Client: How does the starting design sit on its target, a bacterial PEGA domain-containing protein?

Target sequence: MEFFTVSCLRRGRVSVDGLYQGENKTGGTLKVFQCRAGLHDVSLECKIGQKCREMTQRVLISGTNAIVPLVIGFVCEVQDGSDLERH

Starting antibody Fv: VH: QVQLVQSGAEVKKPGASVKVSCKASGYTFTDATINWVRQATGQGLEWMGGMSPAQGLTGYAQKFQGRVTMTTNTAISTAYMELSSLRSEDTAVYYCVRLVYIYEGGNILLRFDPWGQGTLVTVSS VL: QSVLTQPPSASGTPGQRVTISCSGSSSLGGYNLVSWYQQLPGTAPKLLIYSNNIRASGVPDRFSGSKSGTSASLAIGGLQSEDEADYYCAAAVPGPHGGIVFGGGTRLTVL

Predicted structure:
């Protein structure tokens, strides 16, 4: 059993290999997610302005610790007239 | 005021076990992990592991795997660390400490605050 | 395996500025922020600095921290006799043998 968190400036919905697992944080505290060891598609769906955006990283997850989980970082920035960061 | 108060000093023989308690107050116990750090006389700080009461998860330093057990009783906001098969080199002050884990500004904050007062465990031959 | 390396000792006279280094290769890279702890003789450690450079509540302005690359530094300006203590850096180290790592500690003597 492996352990990871999903970091982003925004709150969002986390999926692992297409299966919803929960939100990445609650009140500033990152949720620790669990998975089997191996290669996974980790996705974060967050709102940027009034639009939904999903980002996916393919990550090898192995040898992790539940107190110091692997951190998978996403950047929820807007480019070229896309959604702006909510104030 | 956030506070961690530990059980009193222990004297043990080699081969015994010890269980140290750590009572938390001043915050919601399930909002943070409780960690254990030990310090032998005149030595540095050594992380032993931690326990997440919110998710029922533990993570132990590899050195202590198989000898340490960390548990909690959420009803009384108390964490426990039990170390078995004691040896003379286990003589140390054992601290419980709250680990604050915050995501902020694209970064992960990890800080230990507050610390318990420490519990001296002496393993005499 | 990554280790946080600190000088075993440091010294200064009252009023001077002293720096204490904390070096770690991969363990201090990226978003893994460093924290610093002061341990006065006979007491539990106390948080001084977190997030590389943010002072904990009640910590005097003469304590400051910085991080550049895989190296971090604690600076103590206007050195005072009560600053004589042991100082530890700490960071998270992800991976199979990872966890939370403390530096070996630096004993600061005020001459």
């Amino acid at each position: 059993m492996e352990f990871f968190t999903v970091s982003c400036l925004r709150r969002g919905r986390v999926s692992v290999d297409g299966l919803y697992q929960g939100e990445n944080k609650t009140g500033g505290t990152l949720k620790v997610f669990q998975c089997r060891a191996g290669l996974h598609d980790v996705s974060l769906e967050c709102k940027i302005g009034q639009k939904c955006r999903e980002m996916t990283q393919r990550v090898l997850i192995s040898g992790t610790n539940a107190i110091v989980p692997l951190v998978i970082g996403f950047v929820c920035e807007v480019q070229d007239g896309s959604d702006l960061e909510r104030h | 005021q956030v506070q961690l108060v530990q059980s009193g000093a222990e004297v043990k023989k080699p081969g015994a076990s010890v269980k140290v308690s750590c009572k938390a107050s001043g915050y919601t116990f399930t909002d943070a992990t409780i960690n254990w750090v030990r310090q032998a006389t005149g030595q540095g700080l050594e992380w032993m592991g931690g326990m997440s009461p919110a998710q029922g998860l533990t993570g132990y330093a590899q050195k202590f795997q198989g000898r340490v057990t960390m548990t909690t009783n959420t009803a009384i906001s108390t964490a426990y660390m039990e170390l078995s098969s004691l040896r003379s080199e286990d003589t140390a002050v054992y601290y419980c400490v709250r680990l604050v884990y915050i995501y902020e500004g694209g970064n992960i904050l990890l800080r230990f605050d507050p610390w318990g007062q420490g519990t001296l465990v002496t393993v005499s031959s | 395996q990554s280790v946080l390396t600190q000088p075993p000792s440091a010294s200064g006279t009252p009023g001077q500025r002293v720096t204490i280094s904390c070096s770690g290769s991969s363990s201090l890279g990226g978003y893994n922020l460093v924290s610093w702890y002061q341990q006065l003789p006979g007491t539990a450690p106390k948080l001084l600095i977190y997030s590389n450079n943010i002072r904990a509540s009640g910590v005097p302005d003469r304590f400051s921290g910085s991080k550049s690359g895989t190296s971090a530094s604690l600076a103590i300006g206007g050195l005072q006799s009560e600053d004589e203590a042991d100082y530890y850096c700490a960071a998270a180290v992800p991976g199979p043998h990872g966890g939370i790592v403390f530096g070996g500690g630096t004993r600061l003597t005020v001459l």

Consultant: Heavy CDR3 lays Tyr101 against target Thr5 and Leu30, Tyr103 across Ser7 to Leu9, and Ile108 on Val71. In heavy CDR2, Gln55 hydrogen-bonds to the backbone of target Val32, while Leu57 rests on Phe3, Val32 and Ala66. Heavy Thr33 and Trp47 meet target Ile67, and light Ile100 meets Val68. Numbering is sequential along each chain. All structures and binding effects here are computed, not measured.

Client: What do heavy D31S and light P96Q do?

Consultant: The predicted effect is about neutral, so the start remains the parent sequence. Light Gln96 bonds to the target's Leu60 backbone and rests on Ser62, where proline only grazed Gly63. Heavy position 31 gives up a faint touch on target Thr29, and heavy Ile108 leaves Val71. Gains and losses may cancel.

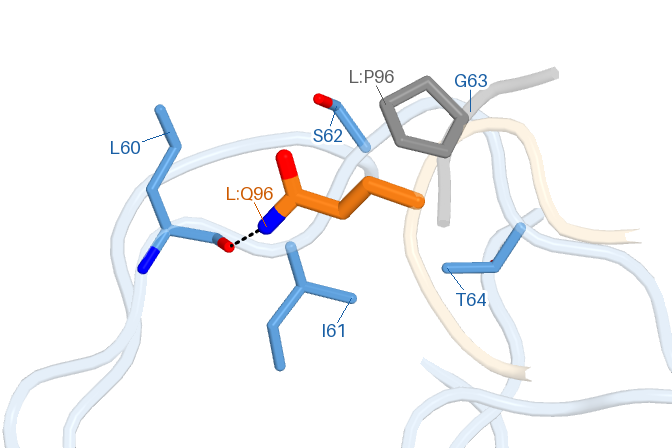
Light P96Q near target Leu60 to Thr64, with the old side chain gray, the new one orange and the target blue. In every panel, a dashed line is a polar contact in that particular model; the description keeps to bonds found in a majority of the models.

Client: And heavy L57V with heavy I108L?

Consultant: This design is computed to be favorable and becomes the parent sequence. The shorter heavy Val57 keeps target Phe3 and Ala66 but releases Val32, while Leu108 only brushes Leu30 and Val71. Heavy Gln55 gains a hydrogen bond to target Gln34, and heavy Tyr101 pairs backbones with Leu30. The benefit may come from these neighbors settling in.

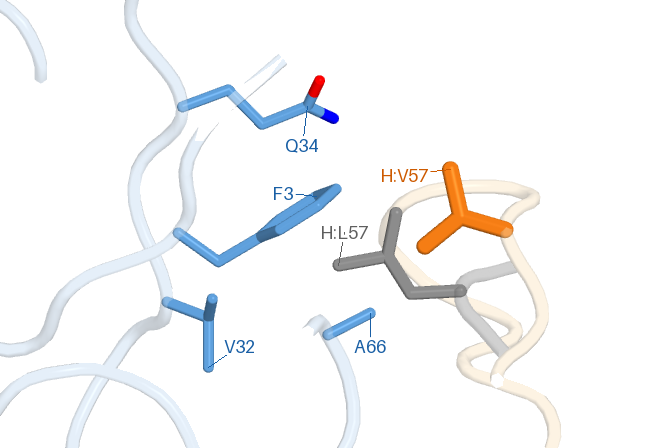
Heavy L57V beside target Phe3, Val32, Gln34 and Ala66.

Client: How about heavy Q55S, G106D and L108V?

Consultant: The predicted effect is strongly negative, and the parent sequence stays. Heavy Ser55 loses glutamine's bonds to target Val32 and Gln34, probably for lack of reach. Heavy Asp106 and Val108 barely meet the target, and heavy Tyr103 loses a backbone bond to Lys25.

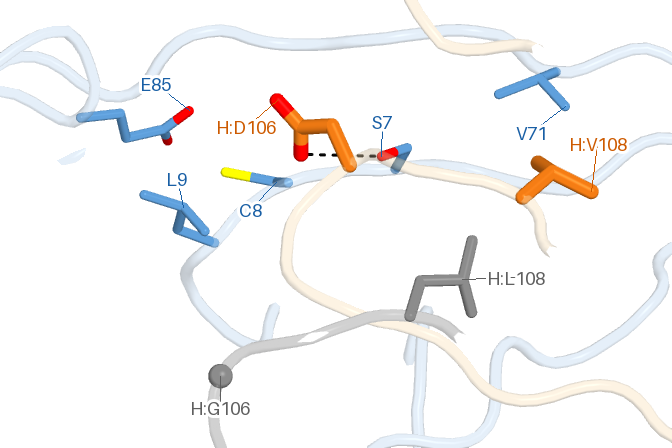
Heavy G106D and L108V near target Ser7, Cys8, Leu9 and Val71.

Client: What happens with heavy Y101M and Y103F?

Consultant: This design is more likely to bind, by the model, and both mutations carry forward. Heavy Met101 gives up tyrosine's bond to the target Ile67 backbone but still packs against Leu30 and Pro69. Heavy Phe103 keeps target Ser7, Cys8 and Leu30, adds Leu9, and retains its backbone bonds to Lys25 and Gly28. Light Tyr31 and Gly98 gain bonds to target Val68 and Asn65. This largely nonpolar patch seems not to need either hydroxyl.

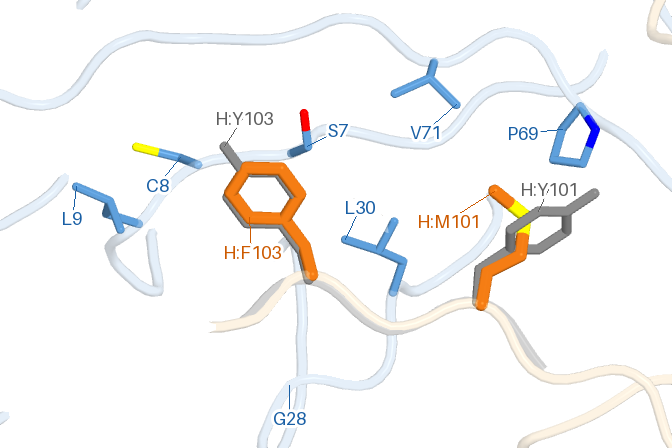
Heavy Y101M and Y103F among target Ser7, Cys8, Leu9, Leu30 and Pro69.

Client: What about heavy I102K with light G99A?

Consultant: The pair is computed to be unfavorable and is dropped. Heavy Lys102 adds target Thr29 to the existing Gly28 contact, and light Ala99 reaches Ile67, where glycine only skimmed Asn65 and Val68. But light Tyr31 loses its hold on target Val68 and Pro69, which may outweigh those gains.

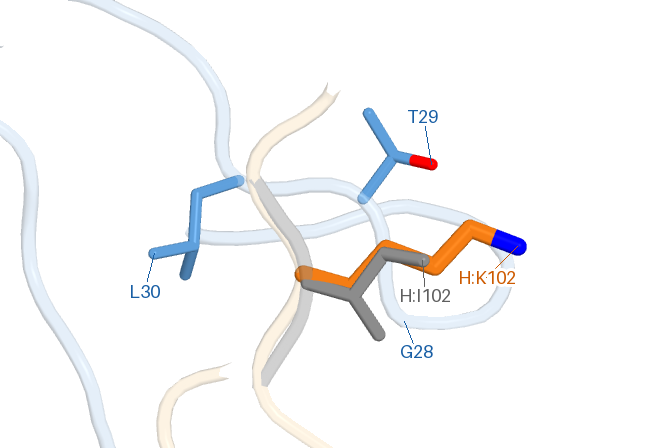
Heavy I102K beside target Gly28, Thr29 and Leu30.

Client: And heavy D31S, G50P and F103L?

Consultant: Binding is far less likely, by the model, so the parent sequence stands. No reliable pose emerges, leaving the new contacts unknown. Leucine removes the ring covering target Ser7 to Leu9, and proline may strain the heavy backbone beside target Ile67. D31S also appeared in the neutral design, making it a weaker suspect.

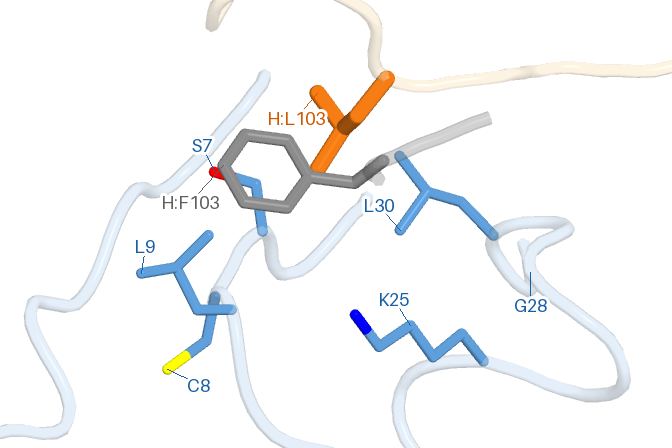
Heavy F103L with target Ser7, Cys8, Leu9 and Leu30.

Client: How do light P94F and G99Y fare?

Consultant: They are computed to be strongly unfavorable, and neither is kept. Light Phe94 packs against target Val68 and Val71, improving on proline's slight touch, while Tyr99 only grazes Val68. Across the interface, heavy Gln55 loses target Val32 and Gln34. Extra bulk in light CDR3 may pull the heavy side away.

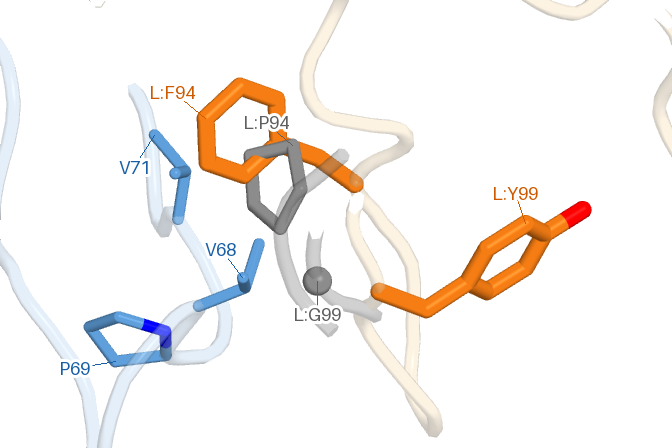
Light P94F and G99Y near target Val68, Pro69 and Val71.

Client: What of heavy G50S and I102V with light I100D?

Consultant: The predicted effect is sharply negative, leaving the parent sequence in place. The model cannot place this design with confidence. Heavy Gly50 and light Ile100 lay at the edge of target Ile67 and Val68, where polar groups may be unwelcome. Heavy Val102 also trims a side chain that rested on target Gly28.

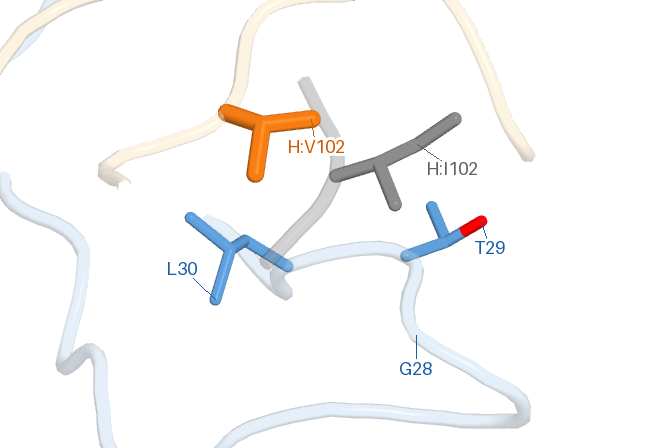
Heavy I102V, overlaid on the parent pose, by target Gly28, Thr29 and Leu30.

Client: And heavy D31E with F103R?

Consultant: This design is much less likely to bind, by the model, and is set aside. Heavy Arg103 moves to target Thr5, Leu30 and Pro69, abandoning Ser7 to Leu9 and both backbone bonds. Heavy Glu31 finds no steady partner. The pose shifts and heavy Gln55 loses its bonds. A flexible, charged side chain is probably a poor substitute for the flat ring.

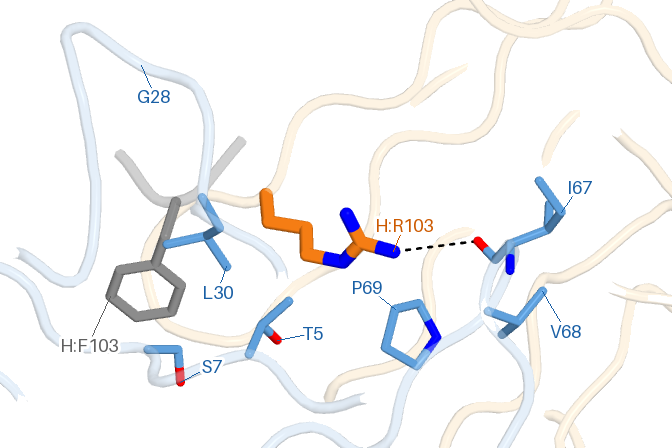
Heavy F103R near target Thr5, Ser7, Leu30 and Pro69.

Client: What comes of heavy T33Q with light A92K and P96F?

Consultant: Together they are computed to be highly unfavorable, with no dependable pose, and are discarded. Heavy Thr33 packed against target Ile67, light Ala92 against Val68 and light Pro96 against Gly63. Every replacement is larger, so crowding is plausible, though none can be singled out.

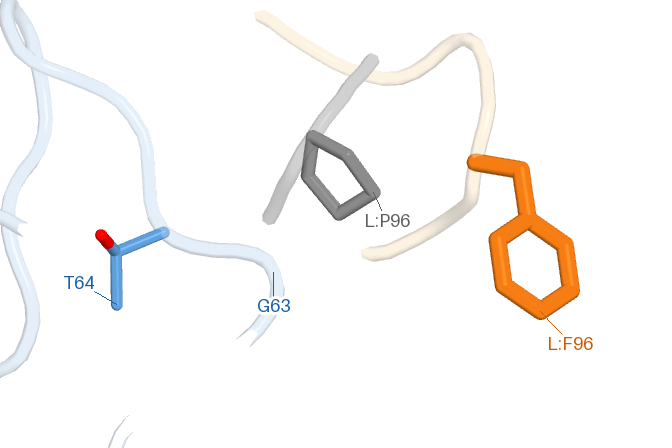
Light P96F, overlaid on the parent pose, by target Gly63 and Thr64.

Client: How about heavy F103S and L108Q?

Consultant: The predicted effect is strongly negative, so the parent sequence holds. Of phenylalanine's target partners, heavy Ser103 keeps only Leu30, and neighboring Met101 and Ile102 lose packing too. Heavy Gln108 gains a hydrogen bond to target Thr5 and closer contact with Leu30 and Val71, apparently too little to replace the ring.

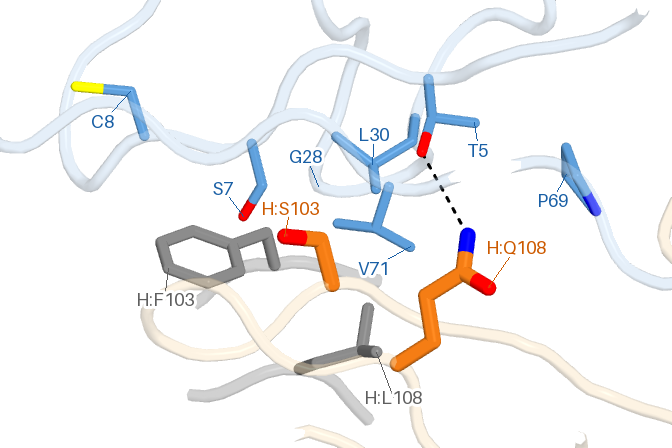
Heavy F103S and L108Q with target Thr5, Ser7, Leu30 and Val71.

Client: And heavy V57F with L108M?

Consultant: By the model, binding becomes far less likely, and neither mutation stays. Heavy Phe57 adds target Val32 and Gln34 to valine's contacts, while Met108 loses steady contact. The pose shifts, separating heavy Gln55 from target Gln34 and breaking heavy Met101's backbone bond to Leu30. The ring may be taking its neighbor's space.

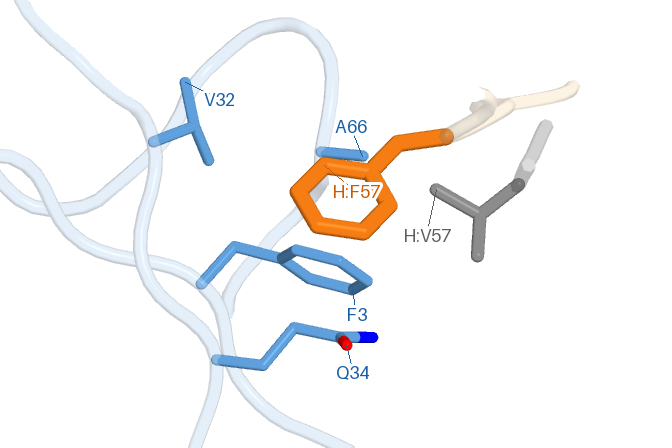
Heavy V57F against target Phe3, Val32, Gln34 and Ala66.

Client: What do light G95N and P96R do?

Consultant: They are computed to be very unfavorable and are not carried forward. Light Gly95's backbone bond to target Asn65 disappears, and Arg96 only skims Gly63, where proline packed. Heavy-chain bonds to target Gln34 and Leu30 also go. The glycine-proline pair may give this loop a shape that fits.

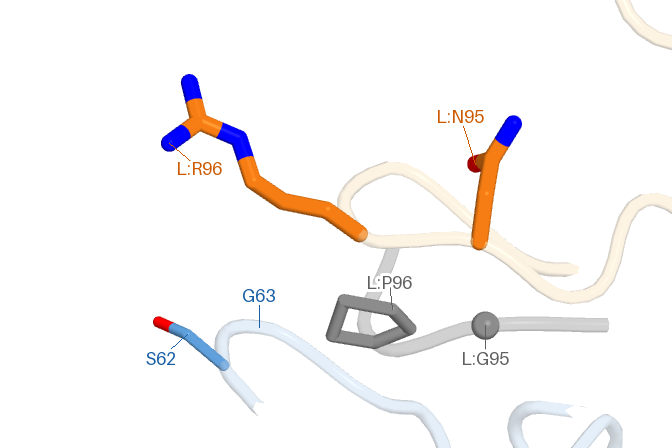
Light G95N and P96R near target Ser62 and Gly63.

Client: And light P96L with G99S?

Consultant: The predicted effect is heavily negative, and the parent sequence is unchanged. Light Leu96 trades packing on target Gly63 for scattered faint touches, and Ser99 barely reaches Val68. The pose shifts, and heavy Gln55 loses target Val32 and Gln34. Since P96Q was tolerated earlier, losing proline may not be the whole explanation.

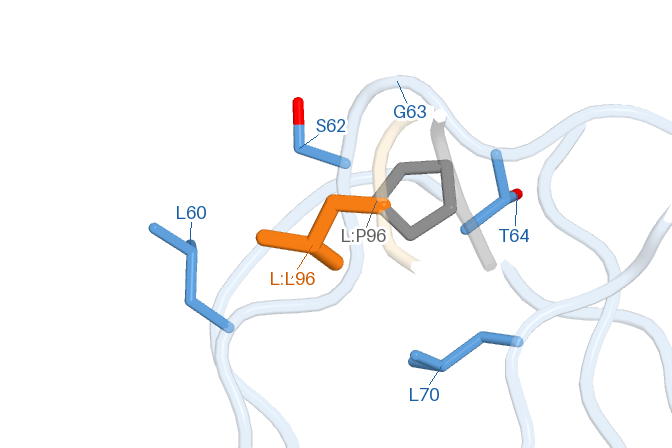
Light P96L near target Leu60, Ser62, Gly63, Thr64 and Leu70.

Client: How do heavy Q55L, G105R and N107R fare?

Consultant: The predicted effect is positive, and this becomes the parent sequence. Heavy Leu55 gives up glutamine's hydrogen bonds but still packs against target Val32 and Gln34, and adds Phe3. Leucine plausibly suits this greasy patch while keeping the reach serine lacked. Heavy Arg105 only grazes target Leu9 and Arg107 has no steady partner, so contacts do not reveal what they contribute.

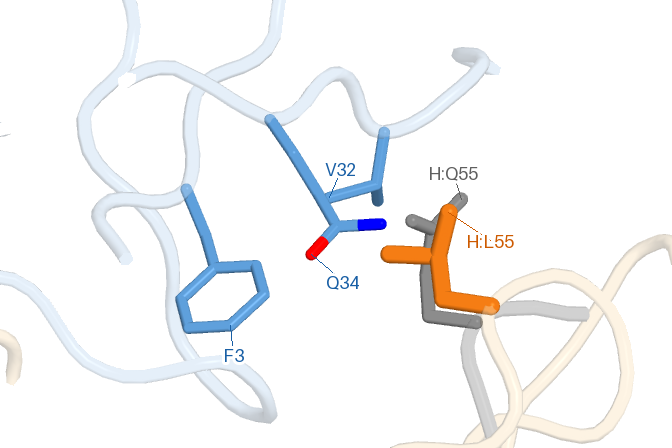
Heavy Q55L against target Phe3, Val32 and Gln34.

Client: What about heavy G50S and G106I with light Y31V?

Consultant: This design is computed to be strongly unfavorable and is dropped. Light Val31 loses tyrosine's packing on target Val68 and Val71 and its bond to the Pro69 backbone. Heavy Ser50 now presses on target Ile67 while heavy Thr33 leaves it, and Ile106 makes only glancing contacts. The pose shifts, perhaps through both crowding and the missing ring.

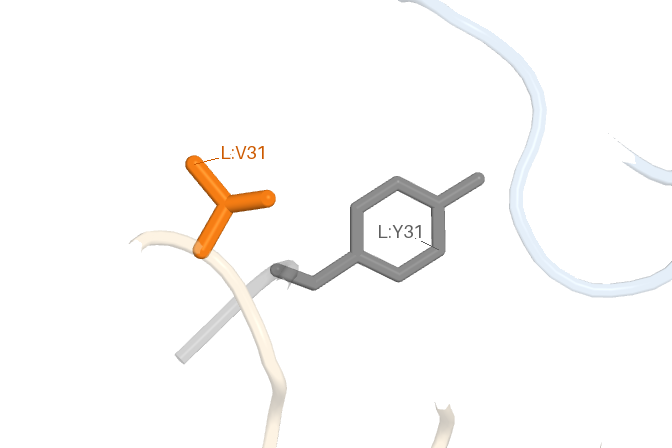
Light Y31V, with no target residue close enough to be drawn.

Client: And heavy G50D and V57L with light G98S?

Consultant: Binding is much less likely, by the model, and the parent sequence remains. No trustworthy pose is found. Heavy Leu57 was accommodated at the start, and light Gly98 only brushed target Asn65. That casts suspicion on heavy Asp50, which could put a charge against target Ile67.

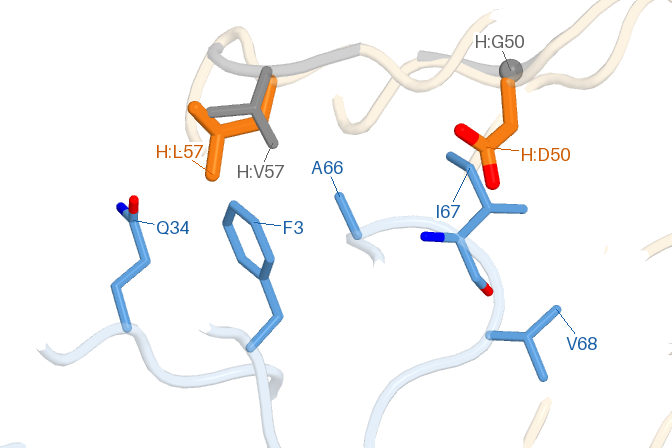
Heavy V57L and G50D, overlaid on the parent pose, near target Phe3, Ala66 and Ile67.

Client: Which design is best overall?

Consultant: The one with heavy Q55L, L57V, Y101M, Y103F, G105R, N107R and I108L, and an unchanged light chain. It is computed to be far more favorable than the start, with a confidently predicted interface.

Final sequence: VH: QVQLVQSGAEVKKPGASVKVSCKASGYTFTDATINWVRQATGQGLEWMGGMSPALGVTGYAQKFQGRVTMTTNTAISTAYMELSSLRSEDTAVYYCVRLVMIFERGRLLLRFDPWGQGTLVTVSS VL: QSVLTQPPSASGTPGQRVTISCSGSSSLGGYNLVSWYQQLPGTAPKLLIYSNNIRASGVPDRFSGSKSGTSASLAIGGLQSEDEADYYCAAAVPGPHGGIVFGGGTRLTVL

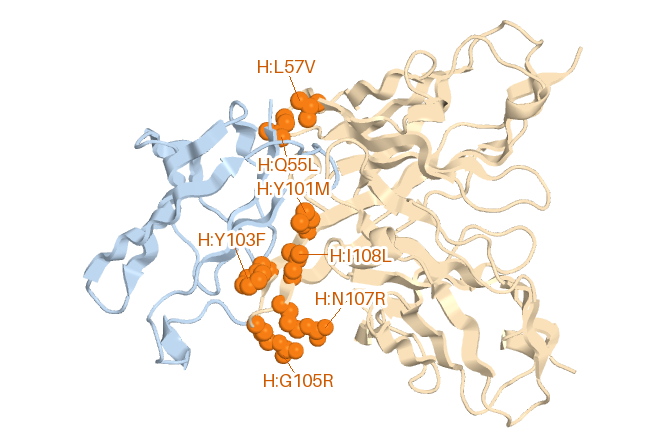
The final complex, with the target pale blue, the binder pale orange and side chains that differ from the start as orange spheres.

Client: So what does this target want from a binder?

Consultant: The predictions favor nonpolar packing supported by backbone hydrogen bonds, though mutations came in groups, so individual roles are inferred. Heavy 103 suits an aromatic ring over target Ser7, Cys8 and Leu30, and heavy 101 suits methionine against Leu30 and Pro69. Their backbones bond to target Lys25, Gly28 and Leu30. Heavy 55 and 57 suit modest aliphatic side chains around target Phe3 and Val32.

Heavy Thr33, Trp47 and Leu99 pack around target Ile67. Light Tyr31, Ala92 and Pro94 cover target Val68, with light Gly95 and Pro96 meeting Asn65 and Gly63.

The predictions argue against removing the rings at heavy 103 and light 31, replacing glycine at heavy 50 or light 99, or adding bulk or charge near target Ile67 and Val68. A new local contact seems to be worth little if it loosens the rest of the interface.